Fitting a minibinder to histidinol-phosphate aminotransferase

The surface this binder covers, on histidinol-phosphate aminotransferase from Alphaproteobacteria, consists of several helices and a polar loop, with acidic and basic side chains scattered across it. The binder has 79 residues and meets the target through its second and third helices and the loop between them. Every structure and binding verdict here is a prediction from a modeled interface, not a measurement.

Target sequence: MSLPQPRPGVLTLKPYVATHGKTTQQRVIKLSANEGALGPSPKAVEAYKAMAGNLHRYPEGGSGTLAHAIAKKHGLDEARVICGNGSDELIEVIVKAFAGVGDEVIYTQYGFRMFPITTQSLGATPVMAPEKDFKVDIDAILEKVTERTRIVFLANPNNPTGSYNSIEEIRSLHARLPENIVLVLDAAYAEFVSKNDYSAGIDIVEGAQNVIMLRTFSKLYALAGLRLGWCYGSAYLIDILNRVRGPFNVNLAAQAAGIAALEDTAFQEKARAHNEKMVPWTLDAFARLGLECVPTVANFFLVRFPSDPAKNADAALAFMNSRGILVREMRSYNLPDYLRFSVGTEEEMKIVVDTLAEFLT

Starting binder: MRFEFDISRLSVPELHRALKRAAKELERRLKRAKKRDPDDEDKLYRLERHLRFFKRHPAGDITEGKAKEIRRILRVILA

Predicted starting complex, target first:
């Protein structure tokens, strides 16, 4: 008698384990998940609270009112928008729809871990394209394309590296991909970027049959706890994804809060301005401590620690955890000399700098 | 707010000027109103973001891809 057998490759996946450290400190400064530093819009909070009496009801199927609000905000065709239980669900829906056993899905060396994990869990083969100097390498992606390739995932800006590819690099990639391959542009951090040559990819999606852009409410909008994301694609791709997604996949409170967050432009600008101030301030402060930071366009950054065991990344992580500061280890990305810091409040980042100064002396 | 020009045909310098005009008009409307219209306030915040972008980036450095994005947003604001 045999037990139920999982899909090939499932047992080689490691169970998800919370990777932020633990601390007994009363005050906890959490900089481990790239969460919004200022919390969510007050309007989103009130919209969330207003749903408390309605939790016994199913939400609007297909999230049509939220999709309309997103489309109005960005000037999109609302029929080409799908909302998800976070962009993580949309990644799963895309892989489920377009790749299976014998198919390949390309992701990049330091890219989002859910790309290969989701691929493998659904029976397809993840194929890693090397990055160059912490930046996605378009030529390396193209080198990995085979007749089995069905999906290319590209995070832009890239997490955990904070780098980005220009819109011209993305257009070049798209032009050189076979048109039967789905290009997925994960633009979760797009709202933070002020670079002249960056675009989240809306115009590429508009002109193509095989491109999907992913977005989230988890970062700029600071609604990570509500699990809310969206994508934009061709009418052809969106029809396919609507056949695969769950019928009530976005909860009632998330839909209401998302609509309100989209309308709170003043809070969005406050959150964006905070990041624009604090990123250069923080990078300069870390540089004065002798720490090498990777440049970033997002709300997080990689920091390289010395090789000295008393001052290396593992020692820094342990010291900061003992002081109630949680940051992201990078050993699981095969970057054992690095930690990733999210940008917190100004008060929090000053405490972090002071704590690191103590650690390094 | 209505403008008598085709946004899709604006050069980068013309786009910059169109953004300035739209922002000034919204500022005047908000100043004159007894109550601030939330829709006008939202439009002004969005316009001001793009104007700060032009301040940080000389017009010759603005890519056609970025200009297309800004034109899309201006169309949304003016609708």
């Amino acid at each position: 008698m045999s037990l139920p057998q999982p899909r090939p490759g499932v047992l080689t996946l490691k169970p998800y384990v919370a990777t932020h450290g633990k601390t007994t400190q009363q005050r906890v400064i959490k900089l481990s998940a790239n969460e919004g530093a200022l919390g969510p819009s007050p309007k989103a909070v009130e919209a969330y609270k207003a749903m408390a009496g309605n939790l016994h009801r199913y939400p609007e199927g297909g999230s049509g009112t939220l999709a309309h609000a997103i489309a109005k905000k960005h000037g999109l065709d609302e029929a080409r928008v799908i909302c998800g239980n976070g962009s993580d669900e949309l990644i799963e829906v895309i892989v489920k729809a377009f790749a299976g056993v014998g198919d390949e899905v390309i992701y990049t060396q330091y890219g989002f871990r859910m790309f290969p994990i989701t691929t493998q869990s659904l029976g397809a083969t993840p194929v890693m394209a090397p990055e160059k100097d912490f930046k996605v390498d378009i030529d390396a992606i193209l080198e990995k394309v085979t007749e089995r390739t069905r999906i290319v995932f590209l995070a832009n800006p890239n997490n955990p590296t904070g780098s980005y590819n220009s819109i011209e690099e993305i257009r070049s990639l798209h032009a050189r991909l076979p048109e039967n391959i789905v290009l997925v542009l994960d633009a979760a951090y797009a709202e933070f970027v002020s670079k002249n040559d960056y675009s989240a990819g809306i115009d590429i999606v508009e002109g193509a049959q095989n491109v999907i852009m992913l977005r989230t409410f988890s970062k700029l909008y600071a609604l990570a706890g509500l699990r809310l994301g969206w994508c934009y694609g061709s009418a052809y791709l969106i029809d396919i994804l609507n056949r695969v997604r769950g019928p009530f996949n976005v909860n009632l409170a998330a839909q209401a809060a998302g609509i309100a967050a989209l309308e709170d432009t003043a809070f969005q600008e406050k959150a964006r301005a905070h990041n624009e101030k604090m990123v250069p301030w923080t990078l300069d402060a870390f540089a004065r401590l002798g720490l090498e930071c990777v440049p970033t366009v997002a709300n997080f950054f990689l920091v390289r620690f010395p090789s000295d065991p008393a001052k290396n990344a593992d020692a820094a992580l342990a010291f900061m955890n003992s002081r109630g500061i949680l940051v992201r280890e990078m050993r699981s990305y095969n970057l054992p000399d690095y930690l990733r810091f999210s940008v917190g409040t100004e008060e929090e980042m000053k405490i972090v700098v002071d704590t690191l100064a103590e650690f390094l002396t | 707010m209505r403008f008598e020009f085709d946004i899709s045909r604006l050069s980068v310098p013309e786009l910059h000027r169109a953004l300035k005009r739209a922002a000034k008009e919204l500022e005047r409307r908000l100043k004159r109103a007894k109550k601030r219209d939330p829709d006008d306030e939202d439009k002004l915040y969005r316009l001001e973001r793009h104007l700060r972008f032009f301040k940080r980036h000389p017009a010759g450095d603005i890519t056609e891809g970025k200009a297309k994005e800004i034109r899309r947003i201006l169309r949304v604001i003016l609708a």

Changes are always made in the binder, and the residues they contact belong to the target.

The first candidate combines Arg52Leu and Arg56Tyr in helix 2 with His57Gln in the following loop. Arg52 forms a salt bridge with target Glu269, Arg56 grazes Ser194 and Glu276, and His57 rests against Asn196. Predicted affinity for this variant goes down from the start, and it has no reliable placement. Removing two positive charges near target glutamates is a plausible cause.

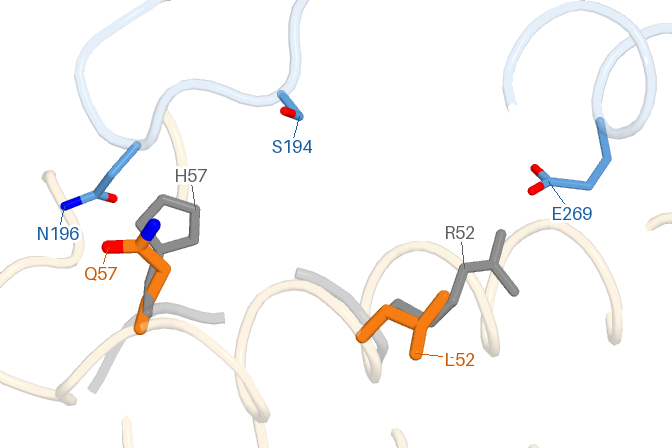
His57Gln and Arg52Leu are overlaid on the earlier pose, with old side chains gray, new ones orange, and target Ser194, Asn196 and Glu269 blue. Here and below, any dashes link polar atoms that lie close in one sampled model; the text counts only contacts that most of the models share.

Ile73Leu and Val76Gly alter helix 3, where both original residues lightly brush target Lys73 and His74. This pair gets flagged as probably looser than the starting design. The bound arrangement is uncertain. Glycine may destabilize the helix, though its effect cannot be separated from that of the leucine.

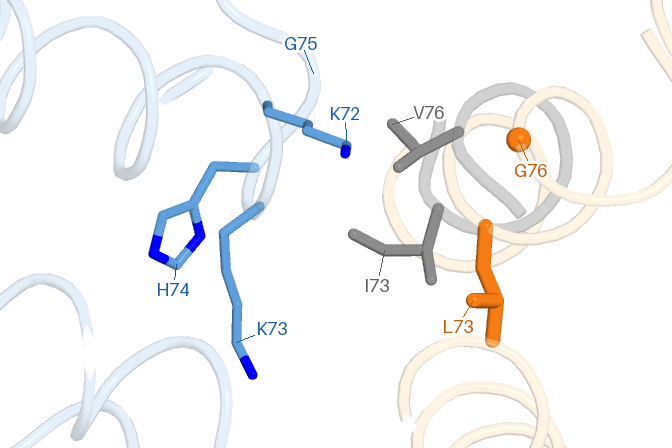
Val76Gly and Ile73Leu are overlaid on the earlier pose near target Lys73 and His74.

Also in helix 3, Lys68Glu comes with Glu69Gly. Lys68 lies against target Asp203, close to the like charge of Arg171, while Glu69 skims Tyr198, Ser199 and Asp203. The changes leave the predicted hold looser than at the start, with no dependable pose. A glutamate might suit target Arg171 yet repel Asp203, and glycine again risks weakening the helix.

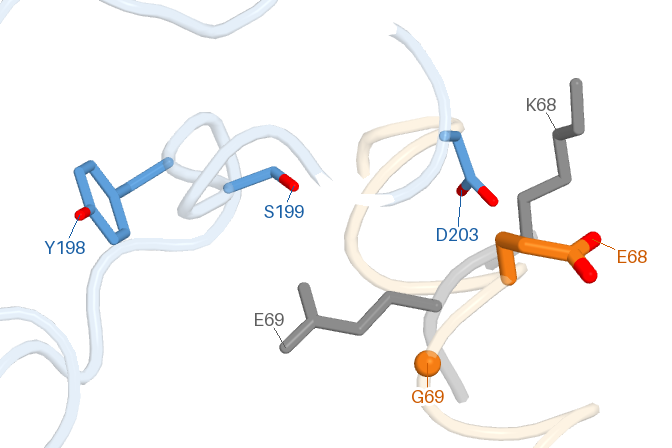
Lys68Glu and Glu69Gly are overlaid on the earlier pose beside target Tyr198, Ser199 and Asp203.

The next candidate carries Gly65Asp and Lys68Gln in helix 3, plus Ala79Arg at the chain's end. Gly65 just reaches target Asp203, Lys68 sits against it near Arg171, and Ala79 has no steady partner. The combination is a predicted gain for binding and becomes the best design so far.

Asp65 now lies against target Ile167 and forms a salt bridge with Arg171. Gln68 only grazes Asp203, Arg79 finds no lasting contact, and binder Arg49 gains a salt bridge with target Glu269. Giving Arg171 an opposite charge while removing a nearby like charge probably helps, although no single change can take the credit.

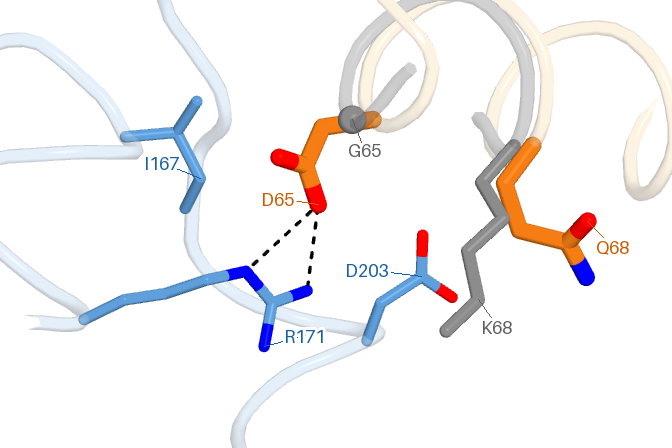
Gly65Asp and Lys68Gln are shown with target Ile167, Arg171 and Asp203.

Arg49Gln replaces the helix 2 arginine that now pairs with target Glu269 and lies against the positively charged Arg272. Predicted affinity goes down from the best design so far, and no clear pose emerges. Glutamine is shorter and neutral, so the lost salt bridge and packing apparently outweigh any relief from repulsion.

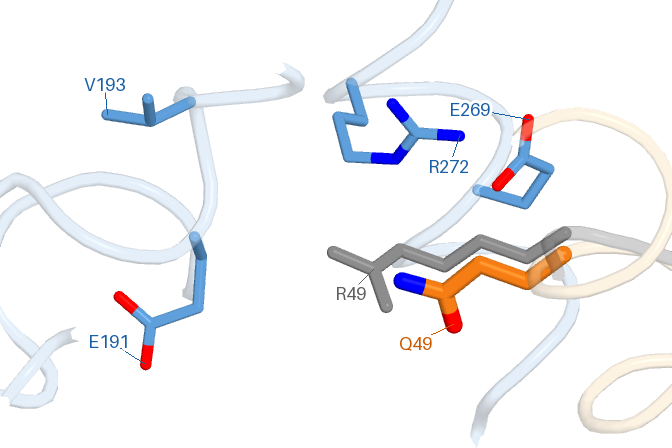
Arg49Gln is shown with target Glu191, Glu269 and Arg272.

Arg49Tyr changes that same contact, together with Arg72Lys in helix 3. Binder Arg72 hydrogen-bonds to the backbone of target His74, fits against Gly75 and Ile202, and forms a salt bridge with Asp203. The flag here reads probably much looser than the best design so far. The model cannot place this variant securely. Tyrosine gives up a charge, while lysine keeps one but lacks the broad guanidinium group that may let arginine serve several partners at once.

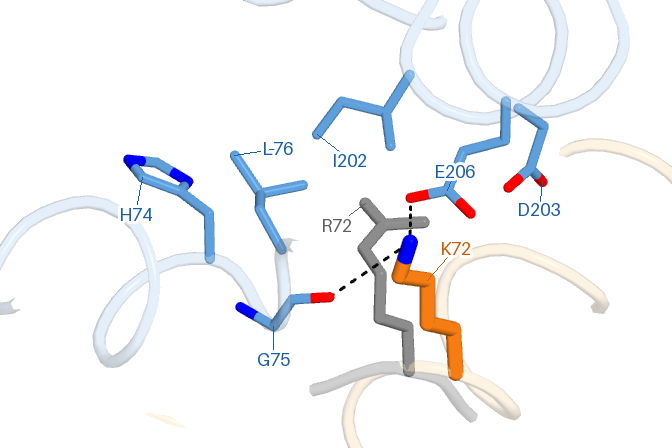
Arg72Lys is shown with target His74, Gly75, Ile202 and Asp203.

Tyr45Leu and Phe53Met in helix 2 come with Arg72Gln. Tyr45 covers target Thr265, Ala266 and Glu269, Phe53 leans on Asn196, and Arg72 links His74 and Asp203. Together they leave the computed hold far looser, without a trustworthy pose. Two aromatic rings and a salt bridge disappear together, and any of these losses could matter.

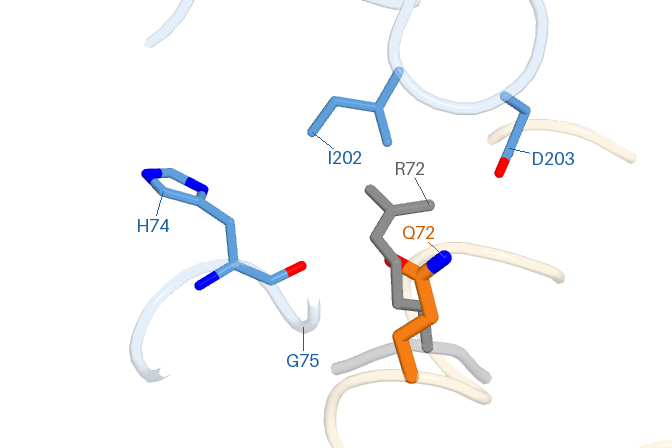
Arg72Gln is overlaid on the earlier pose among target His74, Gly75, Ile202 and Asp203.

Arg46Trp changes a helix 2 residue that touches target Thr265 and hydrogen-bonds to the backbone of Lys73, despite that lysine's like charge. It is a large predicted loss for binding, and the new contacts are unresolved. A rigid, bulky indole probably cannot reproduce the backbone bond that the flexible arginine makes.

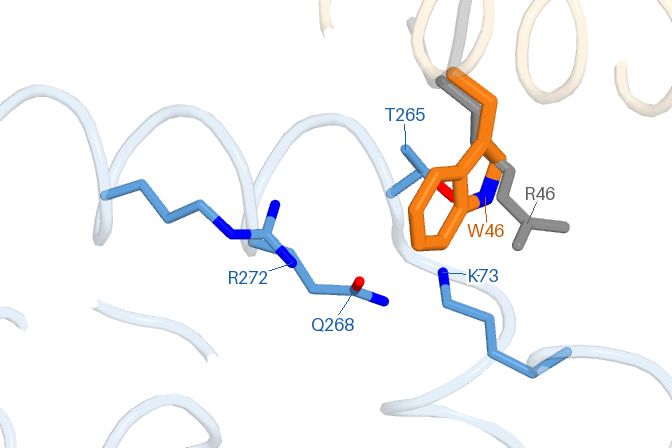
Arg46Trp is shown with target Lys73, Thr265, Gln268 and Arg272.

Phe53Tyr and Arg56Lys both sit in helix 2, where Phe53 meets target Asn196 and Arg56 now forms a salt bridge with Glu276. Predicted affinity drops sharply, and no convincing complex forms in the model. The added hydroxyl may fit poorly against the target loop, or lysine may pair less well, but the contacts do not settle it.

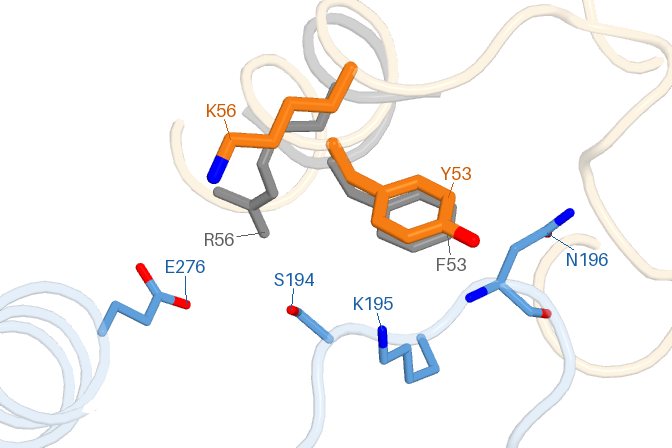
Phe53Tyr and Arg56Lys are overlaid on the earlier pose near target Asn196 and Glu276.

Another candidate joins Arg56Phe, Glu69Arg and Ile73Asp. Arg56 pairs with target Glu276, Glu69 brushes Tyr198, Ser199 and Asp203, and Ile73 rests on His74. It is flagged as probably far looser than the best design so far, and its position on the target is unclear. Possible costs include the lost salt bridge and the placement of a charge where a hydrophobic side chain had been.

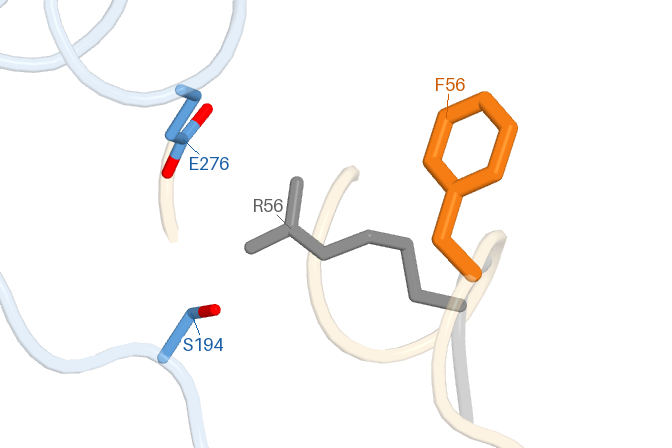
Arg56Phe is overlaid on the earlier pose beside target Ser194 and Glu276.

Asp42Thr in helix 2 is paired with Ile73Met in helix 3. Asp42 hydrogen-bonds to target Thr265, and Ile73 contacts His74. The pair leaves the expected hold much looser, with no settled pose. Threonine may be a poorer hydrogen-bond acceptor here than a carboxylate, and flexible methionine may pack less snugly.

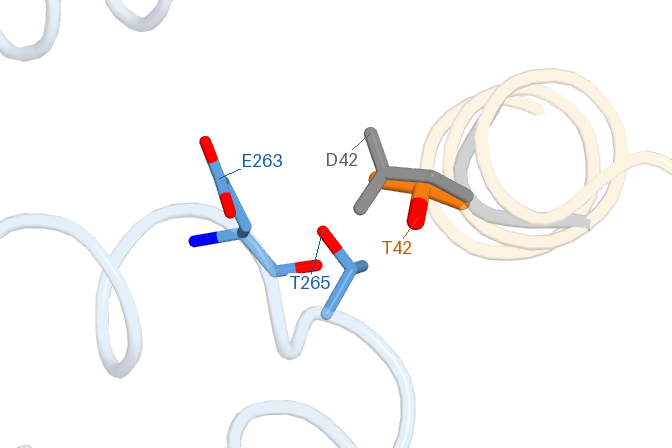
Asp42Thr is overlaid on the earlier pose near target Glu263 and Thr265.

Thr63Leu lies in the loop leading into helix 3. Thr63 sits against target Asn196 and hydrogen-bonds to it through both its backbone and its hydroxyl. The change is a large predicted gain for binding and is carried forward.

Leu63 keeps the bond made by its own backbone, gives up the hydroxyl bond, and lies against both Asn196 and Asp197. As the only change, it earns the credit. The likely reason is fuller packing: even polar residues offer surface for a hydrophobic side chain to cover, and a hydrogen bond that competes with water may be worth little.

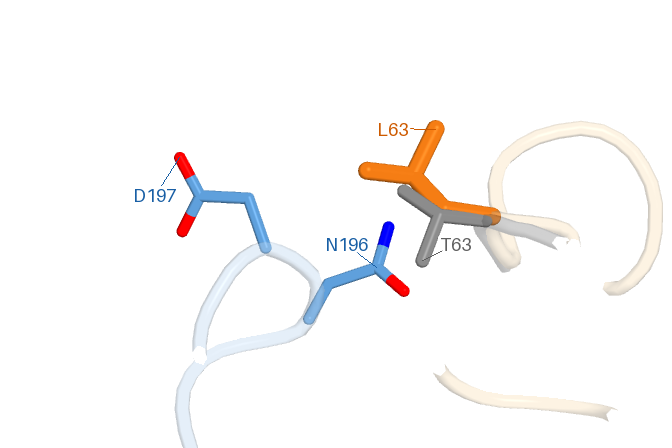
Thr63Leu is shown with target Asn196 and Asp197.

On that background come Phe53Arg, Asp65Glu and Lys66Val. Phe53 touches target Asn196, Asp65 engages Ile167 and Arg171, and Lys66 in helix 3 lies along Asn196 while bonding to the Tyr198 backbone. Predicted affinity falls steeply, and the pose is unreliable. Valine cannot make lysine's side-chain hydrogen bond, though the lost ring or the longer acid could also contribute.

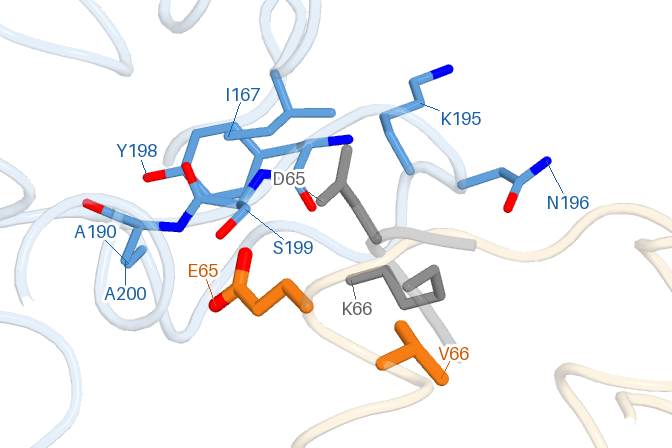
Asp65Glu and Lys66Val are overlaid on the earlier pose with target Ile167, Asn196 and Tyr198.

Arg49Lys and Arg56Lys swap two arginines in helix 2. At this stage Arg49 lies against target Glu269 and Arg272, and Arg56 pairs with Glu276. The double change is flagged as probably much looser than the best design so far.

Lys56 keeps the salt bridge, but Lys49 hardly reaches its neighbors. Binder Arg52 now sits near the like charge of target Arg272, and binder Arg72 trades its hydrogen bond to the His74 backbone for simple packing. Since net charge is unchanged, arginine's reach and shape seem to matter.

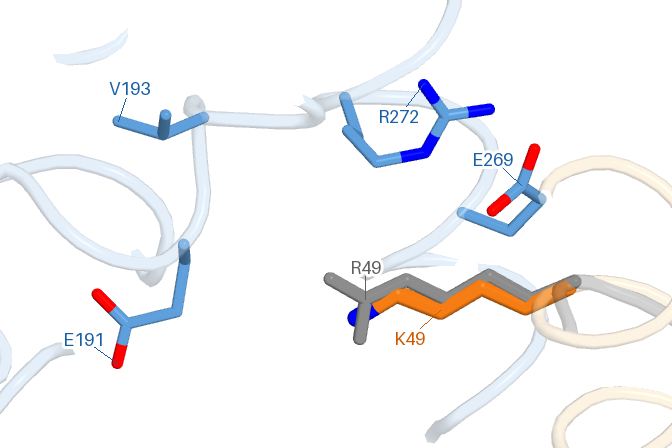
Arg49Lys is shown with target Glu191, Glu269 and Arg272.

Glu69Leu replaces a helix 3 residue in only glancing contact with target Tyr198, Ser199 and Asp203. It leaves the predicted hold far looser, and the binder has no well-defined placement. Such light contacts do not explain so large an effect.

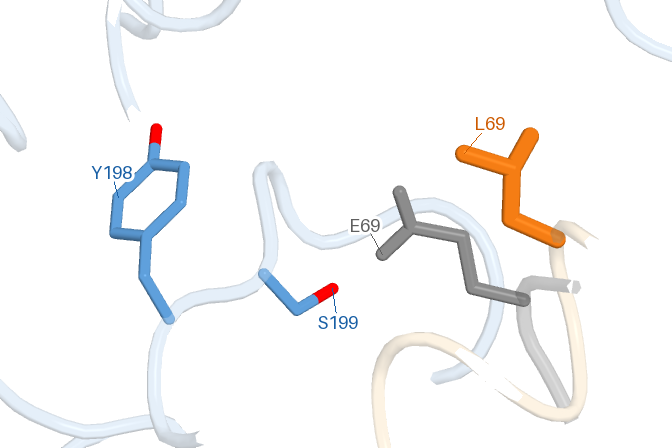
Glu69Leu is overlaid on the earlier pose beside target Tyr198 and Ser199.

Pro38Glu and Tyr45Ile alter the early part of helix 2. Pro38 has no steady target contact, while Tyr45 rests on Thr265 and Ala266. The pair is a predicted gain for binding and becomes the best design so far.

Glu38 forms a salt bridge with target Lys43, and Ile45 contacts Thr265, Ala266 and Glu269, although binder Arg56 loses its bridge to Glu276. The new charge pair and the compact hydrophobic side chain may both help, but neither is tested alone.

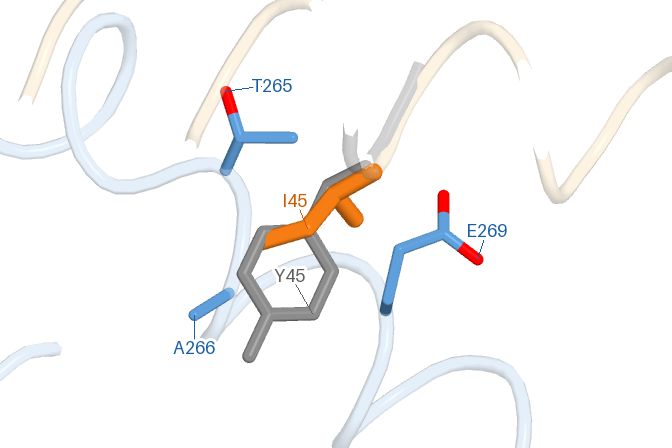
Tyr45Ile is shown with target Thr265, Ala266 and Glu269.

Pro13Glu in helix 1 comes with His57Phe in the loop. Pro13 has no regular partner, and His57 only skims target Ser194 and Asn196. Predicted affinity goes far down, with no credible pose. A disturbed fold or loop is possible, but the contacts offer no clear explanation.

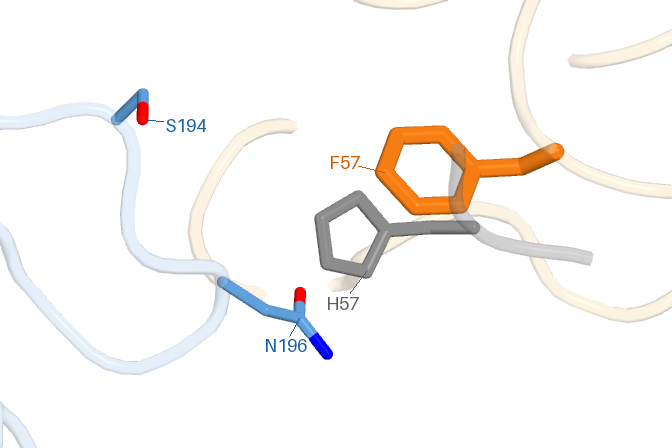
His57Phe is overlaid on the earlier pose near target Ser194 and Asn196.

The best design overall carries Pro38Glu, Tyr45Ile, Thr63Leu, Gly65Asp, Lys68Gln and Ala79Arg. Its predicted binding is far better than that of the start, and its interface is modeled with confidence.

Final binder: MRFEFDISRLSVPELHRALKRAAKELERRLKRAKKRDEDDEDKLIRLERHLRFFKRHPAGDILEDKAQEIRRILRVILR

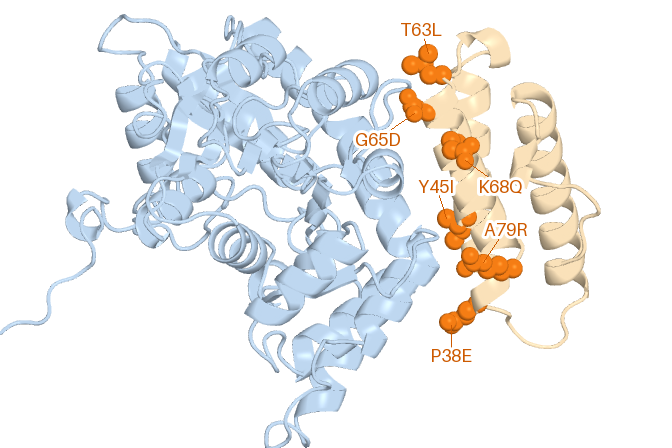
The whole complex shows the target in pale blue, the binder in pale orange, and side chains that differ from the start as orange spheres.

The predictions favor a binder that closely covers the target loop around Asn196. Leucine at binder position 63 has the clearest support. Around it, Phe53 supplies an aromatic ring, the backbones of residues 61 and 63 hydrogen-bond to Asn196, and the long Lys66 reaches the backbone of target Tyr198.

On the target helices, the favored design uses arginines: binder Arg46 bonds to the Lys73 backbone, Arg49 pairs with Glu269 and Glu276, Arg52 pairs with Glu269, and Arg72 joins the His74 backbone to Asp203. Binder Asp42 and the hydrophobic Ile45 cover the area around target Thr265. Acids at binder positions 38 and 65 complement target Lys43 and Arg171, with a neutral residue at 68, though support for these comes from combined changes.

The predictions argue against replacing those arginines, even where a like charge sits nearby or lysine would preserve the charge. They also disfavor the combinations that add glycine to helix 3, and they suggest caution with lightly contacting residues such as binder Glu69, which can matter more than their contacts imply.